The target is a DUF2158 domain-containing protein from Pseudomonadota, possibly a single domain of it.

Target sequence: MKYSDGNNVKLGDRVFWIASNPIEKGTVVCLIDEGKFLDGYDFTLLKQKGGGIMVLFDDMGLVQIFRDDDTDLGIIKRKTGFLDS

Starting nanobody, numbered sequentially: QVQLVESGGGLVQPGGSLRLSCAASGFGDPSIRVRLLGWFRQAPGQGLEAVAAIFIRTGNPYYADSVKGRFTISRDNSKNTLYLQMNSLRAEDTAVYYCAALVVLEGDPYDLYEYWGQGTLVTVSS

Predicted structure:
Amino acid sequence: MKYSDGNNVKLGDRVFWIASNPIEKGTVVCLIDEGKFLDGYDFTLLKQKGGGIMVLFDDMGLVQIFRDDDTDLGIIKRKTGFLDS
Amino acid sequence: QVQLVESGGGLVQPGGSLRLSCAASGFGDPSIRVRLLGWFRQAPGQGLEAVAAIFIRTGNPYYADSVKGRFTISRDNSKNTLYLQMNSLRAEDTAVYYCAALVVLEGDPYDLYEYWGQGTLVTVSS
């Protein structure tokens, strides 16, 4: 899965969703296809049901972004501190 | 301070074209890190909709499905100007168009901050 800027989505990233109204902010909690997740957010069962990633949005809650969809996500902050200028 | 000023709106017939401009200033503060520059619109009785945007790190564009193939976003960094070329206009494109900057502040990198222009009206009507 990639952000709309072409960077790879990583676990724990702080993100915004440009296609939302109003613009939602959230945290990447599961990389479904990679079998990686934050504690309490194991959604790897969904690999066969569209896969992709799970994002916990601040207002909308848990949302699956399917493997085959554009994410329409931008990154706010990477948890490890590696941000592009 | 960051300022965004739109221009180029007006009345145009269906099938016509317009070019919107957004003059941006005030990005000299090093604590401001722009993530996205874009065009948003609001039609009467509708919510705000993202139309087209540029992710600043890579220059990659975003387009709403409703405008793909008809609208082109671009920027001129030497003039700090964002453009939206709108072709094959339809009545449903009638809206107030806003230029926006989505930014992160260095002292508060967890939140996303928004700066908005005043808007420019586009009316598509015969």
């Amino acid at each position: 899965m990639k952000y709309s800027d072409g960077n790879n989505v990583k676990l724990g990233d702080r993100v915004f969703w440009i296609a939302s109204n109003p613009i939602e902010k959230g945290t990447v909690v599961c990389l479904i296809d990679e079998g990686k997740f934050l504690d309490g957010y194991d959604f790897t069962l969904l690999k066969q049901k569209g896969g992709g990633i799970m994002v916990l949005f601040d207002d909308m809650g848990l949302v699956q972004i399917f493997r085959d969809d554009d994410t329409d996500l931008g990154i706010i902050k990477r948890k490890t501190g590696f941000l592009d200028s | 301070q960051v300022q965004l000023v739109e221009s180029g709106g007006g009345l145009v017939q269906p099938g016509g074209s317009l070019r919107l401009s957004c003059a941006a200033s005030g990005f000299g503060d090093p604590s401001i890190r722009v993530r996205l520059l874009g065009w948003f619109r609001q039609a009467p009785g509708q919510g705000l909709e993202a139309v087209a945007a540029i992710f600043i790190r890579t220059g990659n564009p975003y387009y709403a499905d409703s405008v793909k193939g008809r609208f082109t976003i671009s920027r001129d960094n030497s003039k700090n100007t964002l453009y939206l070329q709108m072709n094959s206009l339809r009545a449903e494109d009638t809206a107030v168009y806003y230029c926006a900057a989505l930014v992160v502040l260095e002292g508060d990198p967890y939140d996303l901050y928004e700066y908005w222009g005043q808007g420019t009206l586009v009316t598509v009507s015969s």

All structures and binding effects here are model predictions, and experiments might show something different.

## Variant 1: Leu102 in CDR3

Changing the binder's leucine 102 to phenylalanine is predicted to be harmless but brings no gain, so the starting design remains the current lead. Leu102 rests against the target's Phe16. The variant cannot be placed reliably on the target, so it is unclear whether the new ring, also hydrophobic, does the same job.

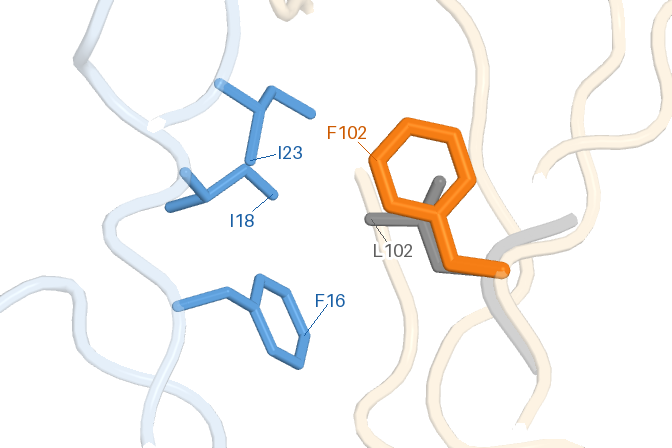
Leucine 102 to phenylalanine, with the old side chain in gray, the new one in orange, and target residues Phe16, Ile18 and Ile23 in blue. The close-ups each come from a single predicted structure, whose polar contacts are dashed; some don't hold up in repeat predictions, and the text doesn't count them.

## Variant 2: Phe55 in CDR2

With phenylalanine 55 changed to asparagine, the modelled interaction gets weaker. The ring of Phe55 lies against the target's Ser4, Asp5 and Phe16. No dependable structure emerges for the variant, but a small polar amide is probably a poor substitute for that broad nonpolar surface.

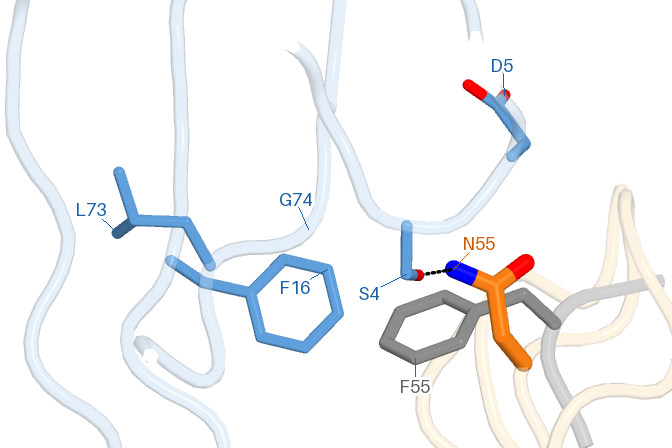
Phenylalanine 55 to asparagine, beside target residues Ser4, Asp5, Phe16, Leu73 and Gly74.

## Variant 3: Leu112 in CDR3

The substitution of leucine 112 to glycine is predicted to destabilize the complex. Leu112 reaches Phe16, Lys25 and Ile76 on the target's strands. Glycine has no side chain to fill this space and makes a loop more flexible. Either effect could matter, though the variant's binding geometry is uncertain.

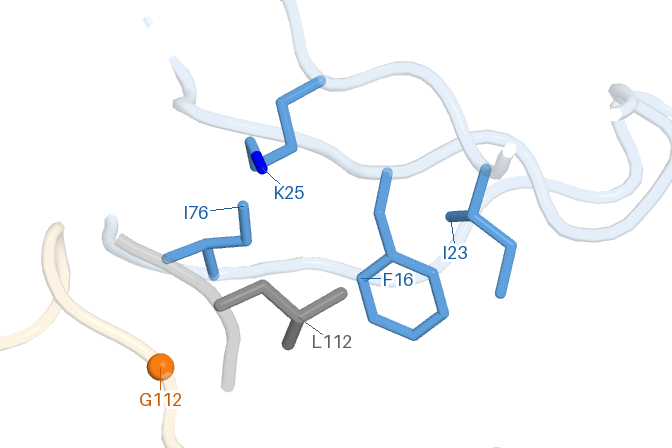
Leucine 112 to glycine, overlaid on the earlier pose, with target residues Phe16, Ile23, Lys25 and Ile76.

## Variant 4: Leu36 in CDR1

Leucine 36 to asparagine comes out behind in the prediction. In the current lead, Leu36 nestles against the target's Phe16 and Ile18. The new contacts cannot be trusted, but asparagine, although similar in size, would have to shed water next to side chains that offer no hydrogen bonds in return.

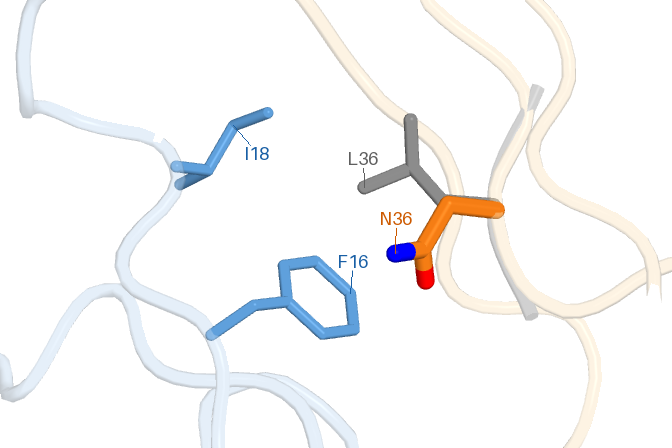
Leucine 36 to asparagine, overlaid on the earlier pose, with target residues Phe16 and Ile18.

## Variant 5: Phe55 in CDR2

Changing phenylalanine 55 to leucine gives a variant that is inferior by the score. Its placement is unresolved, so the contacts with the target's Ser4, Asp5 and Phe16 may or may not survive. Since both leucine and asparagine fall short, the site seems to need the ring's size or flat shape as well as its hydrophobicity.

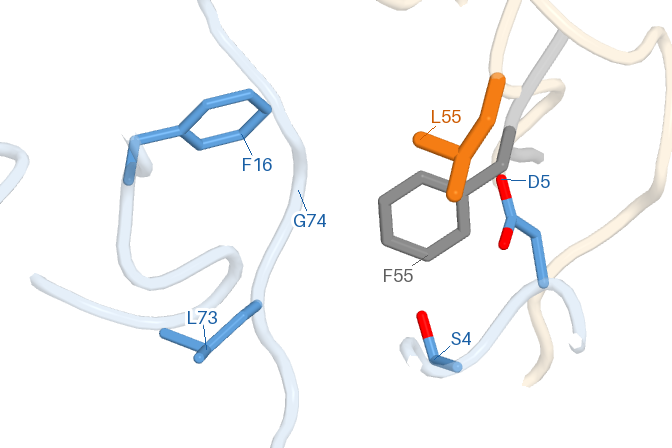
Phenylalanine 55 to leucine, near target residues Ser4, Asp5, Phe16, Leu73 and Gly74.

## Variant 6: Pro109 in CDR3

Proline 109 to alanine leaves the prediction essentially unchanged and is not carried forward. Both residues lean on the target's Lys77. A small nonpolar side chain appears sufficient for this contact, even without the backbone restraint of proline's ring.

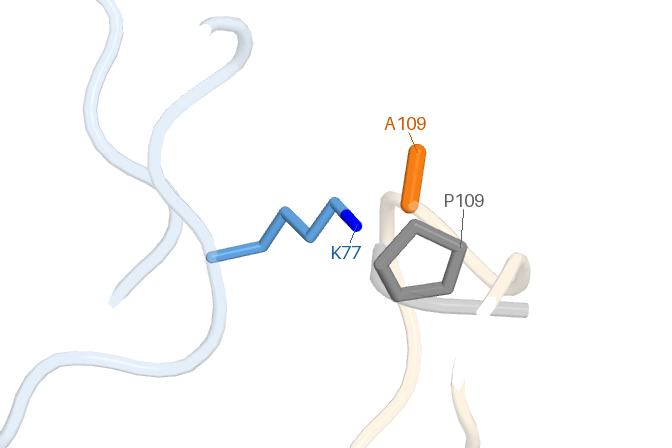
Proline 109 to alanine beside the target's Lys77, with the old binder overlaid on the new pose.

## Variant 7: Glu114 in CDR3

Shortening glutamate 114 to aspartate comes out about level in the prediction, and the current lead stays. Glu114 only grazes the target's Ile23, while Asp114 makes no consistent contact. The substitution preserves the negative charge and gives up a contact that was probably worth little.

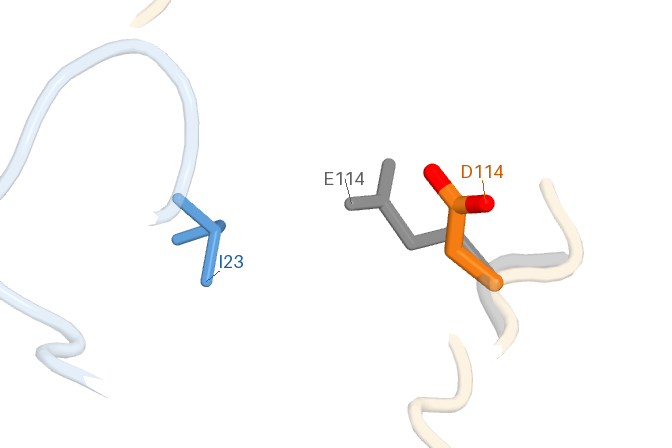
Glutamate 114 to aspartate, with the target's Ile23.

## Variant 8: Tyr113 in CDR3

Tyrosine 113 to histidine is predicted to be helpful, and this variant becomes the current lead. Neither side chain stays in touch with the target, so the contacts do not explain the gain. An indirect effect on the shape of CDR3 is one possibility.

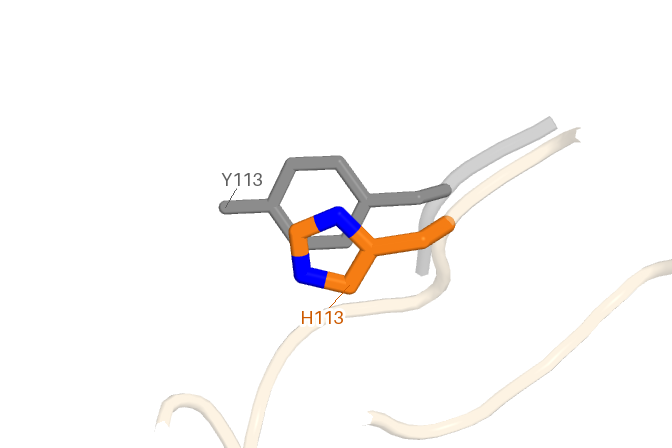
Tyrosine 113 to histidine, with no target residue near enough to be drawn.

## Variant 9: Arg57 in CDR2

The modelled interaction weakens when arginine 57 is changed to serine. In the starting design, Arg57 forms a salt bridge with the target's Asp5; in the current lead, it hydrogen bonds to the target backbone at Asp5, Gly6, Asp84 and Ser85. Serine merely brushes Asp5, probably because it is too short to span these partners.

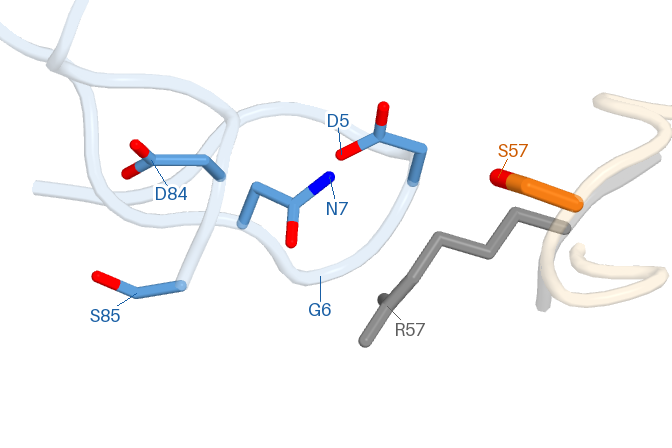
Arginine 57 to serine, with target residues Asp5, Gly6, Asn7, Asp84 and Ser85.

## Variant 10: Arg35 in CDR1

Arginine 35 to lysine comes out ahead in the prediction and joins His113 in the current lead. Arg35 sits against the target's Phe16 and hydrogen bonds to the backbone of Ile75 and Ile76. Lysine retains the positive charge, the Phe16 contact and the bond to Ile75. No added contact accounts for the gain, though its slimmer tip may fit more easily.

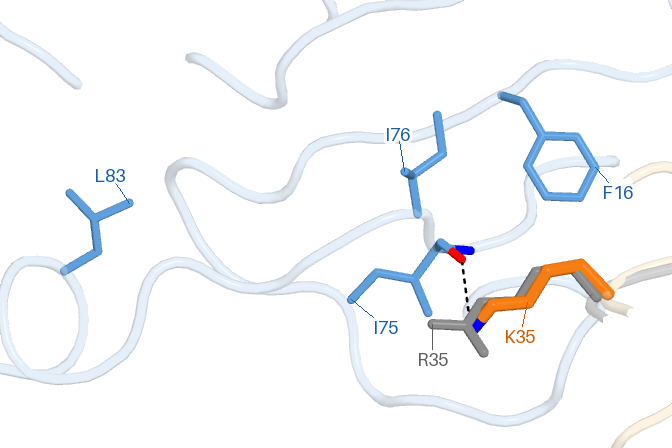
Arginine 35 to lysine, with target residues Phe16, Ile75, Ile76 and Leu83.

## Variant 11: Phe55 in CDR2

Phenylalanine 55 to glutamate is predicted to destabilize the complex severely. In the current lead, the ring touches the target's Ser4, Asp5, Phe16, Ile18, Leu73 and Gly74, of which glutamate keeps only Ile18. A carboxylate likely suits neither the hydrophobic surroundings nor the nearby acidic Asp5.

The effects spread: the binder's Lys35 loses its bond to the target's Ile75, and framework Phe40 leaves the target's Ile18 and Ile23. Binder residues Phe40 and Leu48 now press on the target's Asn21, and Ala50 on its Ala19, suggesting that the nanobody shifts.

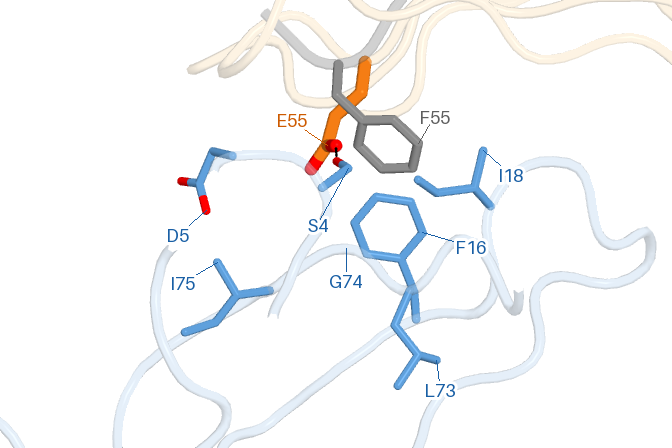
Phenylalanine 55 to glutamate, among target residues Ser4, Asp5, Phe16, Ile18, Leu73, Gly74 and Ile75.

## Variant 12: Arg57 in CDR2

Arginine 57 to serine, now with Lys35 present, is far inferior by the score. Arg57 bonds to the target backbone at Asp5 and Gly6 and lies along Asn7, whereas serine bonds only to Asp5. The binder's Lys35 also loses its bond to the target's Ile75, and Phe55 parts from the target's Ile18 and Leu73. Arginine may therefore help seat the surrounding interface.

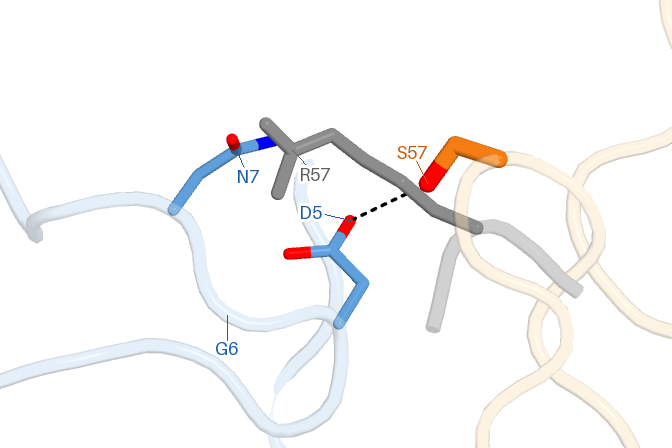
Arginine 57 to serine, beside target residues Asp5, Gly6 and Asn7.

## Variant 13: Phe55 in CDR2

Made on the current lead, phenylalanine 55 to leucine falls far behind in the prediction. The ring bridges the target's Ser4 and Asp5 loop and strand residues including Phe16, Ile18 and Leu73. The variant yields no reliable arrangement, but leucine presumably cannot cover this site, which is now wider than in the starting design.

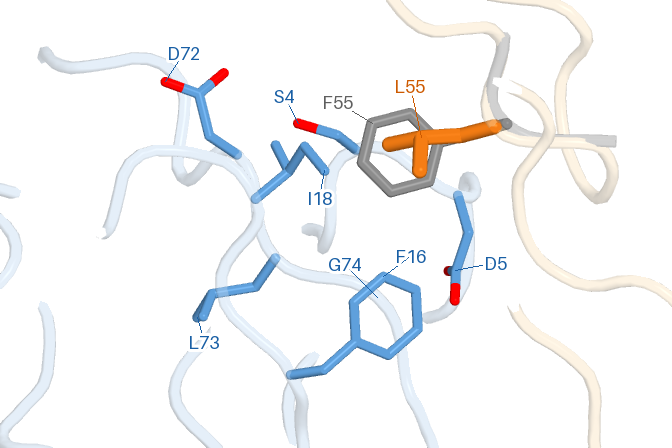
Phenylalanine 55 to leucine, overlaid on the earlier pose, with target residues including Asp5, Phe16, Ile18 and Leu73.

## Variant 14: Val104 in CDR3

Changing valine 104 to tyrosine is predicted to be very harmful. Val104 makes a compact hydrophobic contact with the target's Ile76. A long aromatic side chain with a polar tip may not fit there, although the variant's structure is too uncertain to show this.

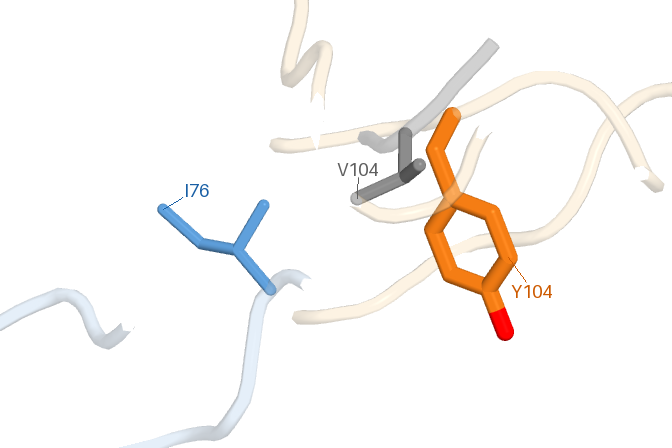
Valine 104 to tyrosine, overlaid on the earlier pose, with the target's Ile76.

## Variant 15: Glu114 in CDR3

With glutamate 114 changed to tryptophan, the modelled interaction gets much weaker. Glutamate's glancing contact with the target's Ile23 cannot explain so large a loss, and the variant has no well-defined placement. Because aspartate was tolerated, added bulk or loss of the negative charge is a plausible cause.

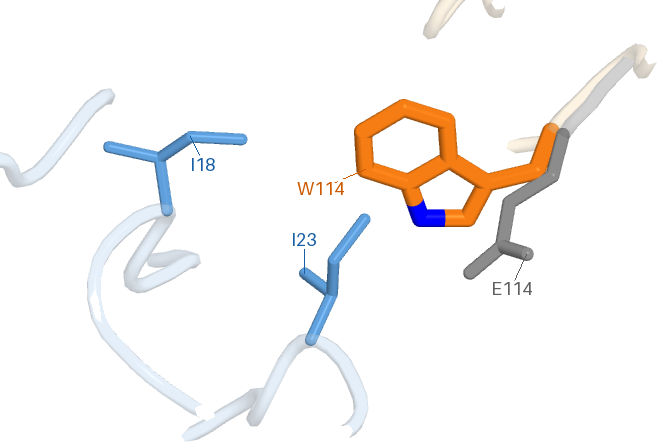
Glutamate 114 to tryptophan, overlaid on the earlier pose, with target residues Ile18 and Ile23.

## Variant 16: Thr58 in CDR2

Threonine 58 to asparagine is predicted to stabilize the complex, and it enters the current lead alongside Lys35 and His113. Just before the substitution, Thr58 simply rests on the target's Asp5. Asparagine keeps that contact and adds hydrogen bonds to the backbone of Ser4 and Asp5. Its amide reaches farther than threonine's hydroxyl, which may help it meet this loop.

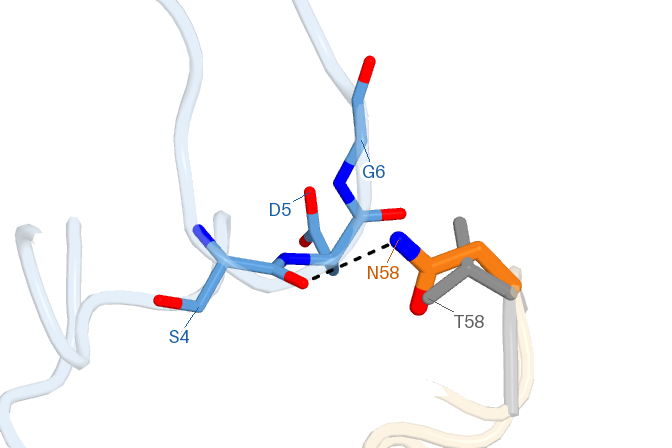
Threonine 58 to asparagine, with target residues Ser4, Asp5 and Gly6.

## Variant 17: Leu36 in CDR1

Leucine 36 to methionine comes out far behind in the prediction. Leucine touches the target's Phe16 and Ile18, but methionine reaches only Ile18. The binder's Phe55 also loses the target's Asp72 and Gly74, while Arg57 gives up its bond to the target's Gly6 and settles against Asp5. Together with the asparagine result, this suggests that both nonpolar character and leucine's branched shape matter.

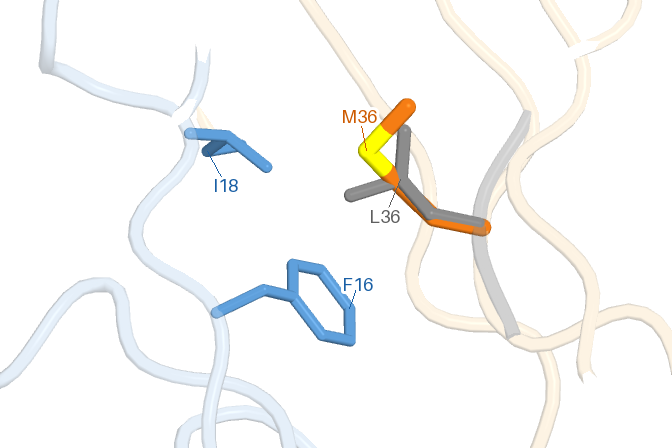
Leucine 36 to methionine, next to target residues Phe16 and Ile18.

## Variant 18: Asn58 in CDR2

Asparagine 58 to serine is roughly equal by the score, so the current lead keeps asparagine. Serine likewise touches the target's Asp5 and bonds to the backbone of Ser4, while its bond to Asp5 runs from backbone to backbone. Either small polar residue seems able to engage this loop.

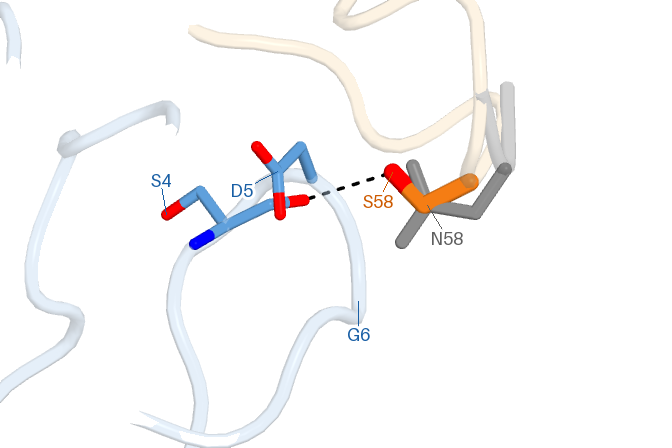
Asparagine 58 to serine, with target residues Ser4, Asp5 and Gly6.

## Variant 19: Arg57 in CDR2

Changing arginine 57 to tyrosine is predicted to destabilize the complex greatly. Tyrosine lies against the target's Asp5 and Asn7 but lacks arginine's hydrogen bonds to the backbone of Asp5 and Gly6. The binder's Phe55 also loses touch with the target's Asp72. As serine fares poorly too, the position probably needs arginine's combination of reach, positive charge and hydrogen bond donors.

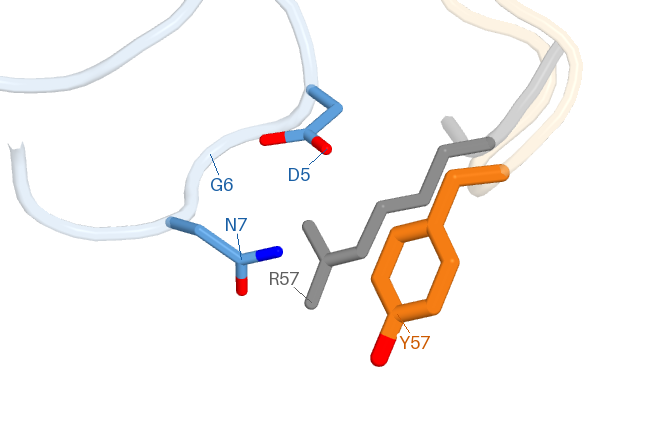
Arginine 57 to tyrosine, with target residues Asp5, Gly6 and Asn7.

## The final design

The best design overall combines arginine 35 to lysine, threonine 58 to asparagine and tyrosine 113 to histidine. It comes out far ahead of the starting nanobody in the prediction, and its interface is modelled with confidence.

Final sequence: QVQLVESGGGLVQPGGSLRLSCAASGFGDPSIRVKLLGWFRQAPGQGLEAVAAIFIRNGNPYYADSVKGRFTISRDNSKNTLYLQMNSLRAEDTAVYYCAALVVLEGDPYDLHEYWGQGTLVTVSS

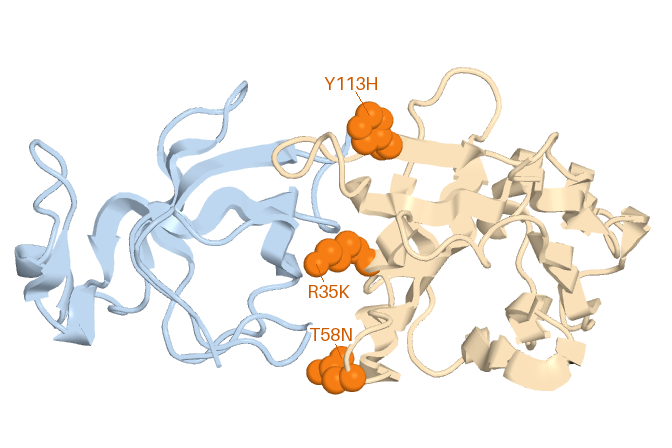
The whole final complex, with the target in pale blue, the binder in pale orange, and the side chains that differ from the start as orange spheres.

## What this target wants from a binder

The predictions favor well-fitted hydrophobic side chains over the target's Phe16, Ile18 and Ile76. On the binder, that means phenylalanine at 55, leucine at 36 and 112, and a compact valine at 104. The binder's Phe40, Ala50 and Tyr62 also cover Ile18, though no variant tests them.

Along the target's loop from Ser4 to Asn7, the predictions favor hydrogen bonds to the backbone, supplied by arginine at binder position 57 and asparagine or serine at 58. They also prefer lysine at 35, against the target's Phe16, and histidine at 113, which has no lasting contact. Phenylalanine at 102, alanine at 109 and aspartate at 114 appear tolerated in the starting design.

The predictions argue against smaller or charged residues at 55, asparagine or methionine at 36, serine or tyrosine at 57, glycine at 112, and bulky aromatic residues at 104 or 114.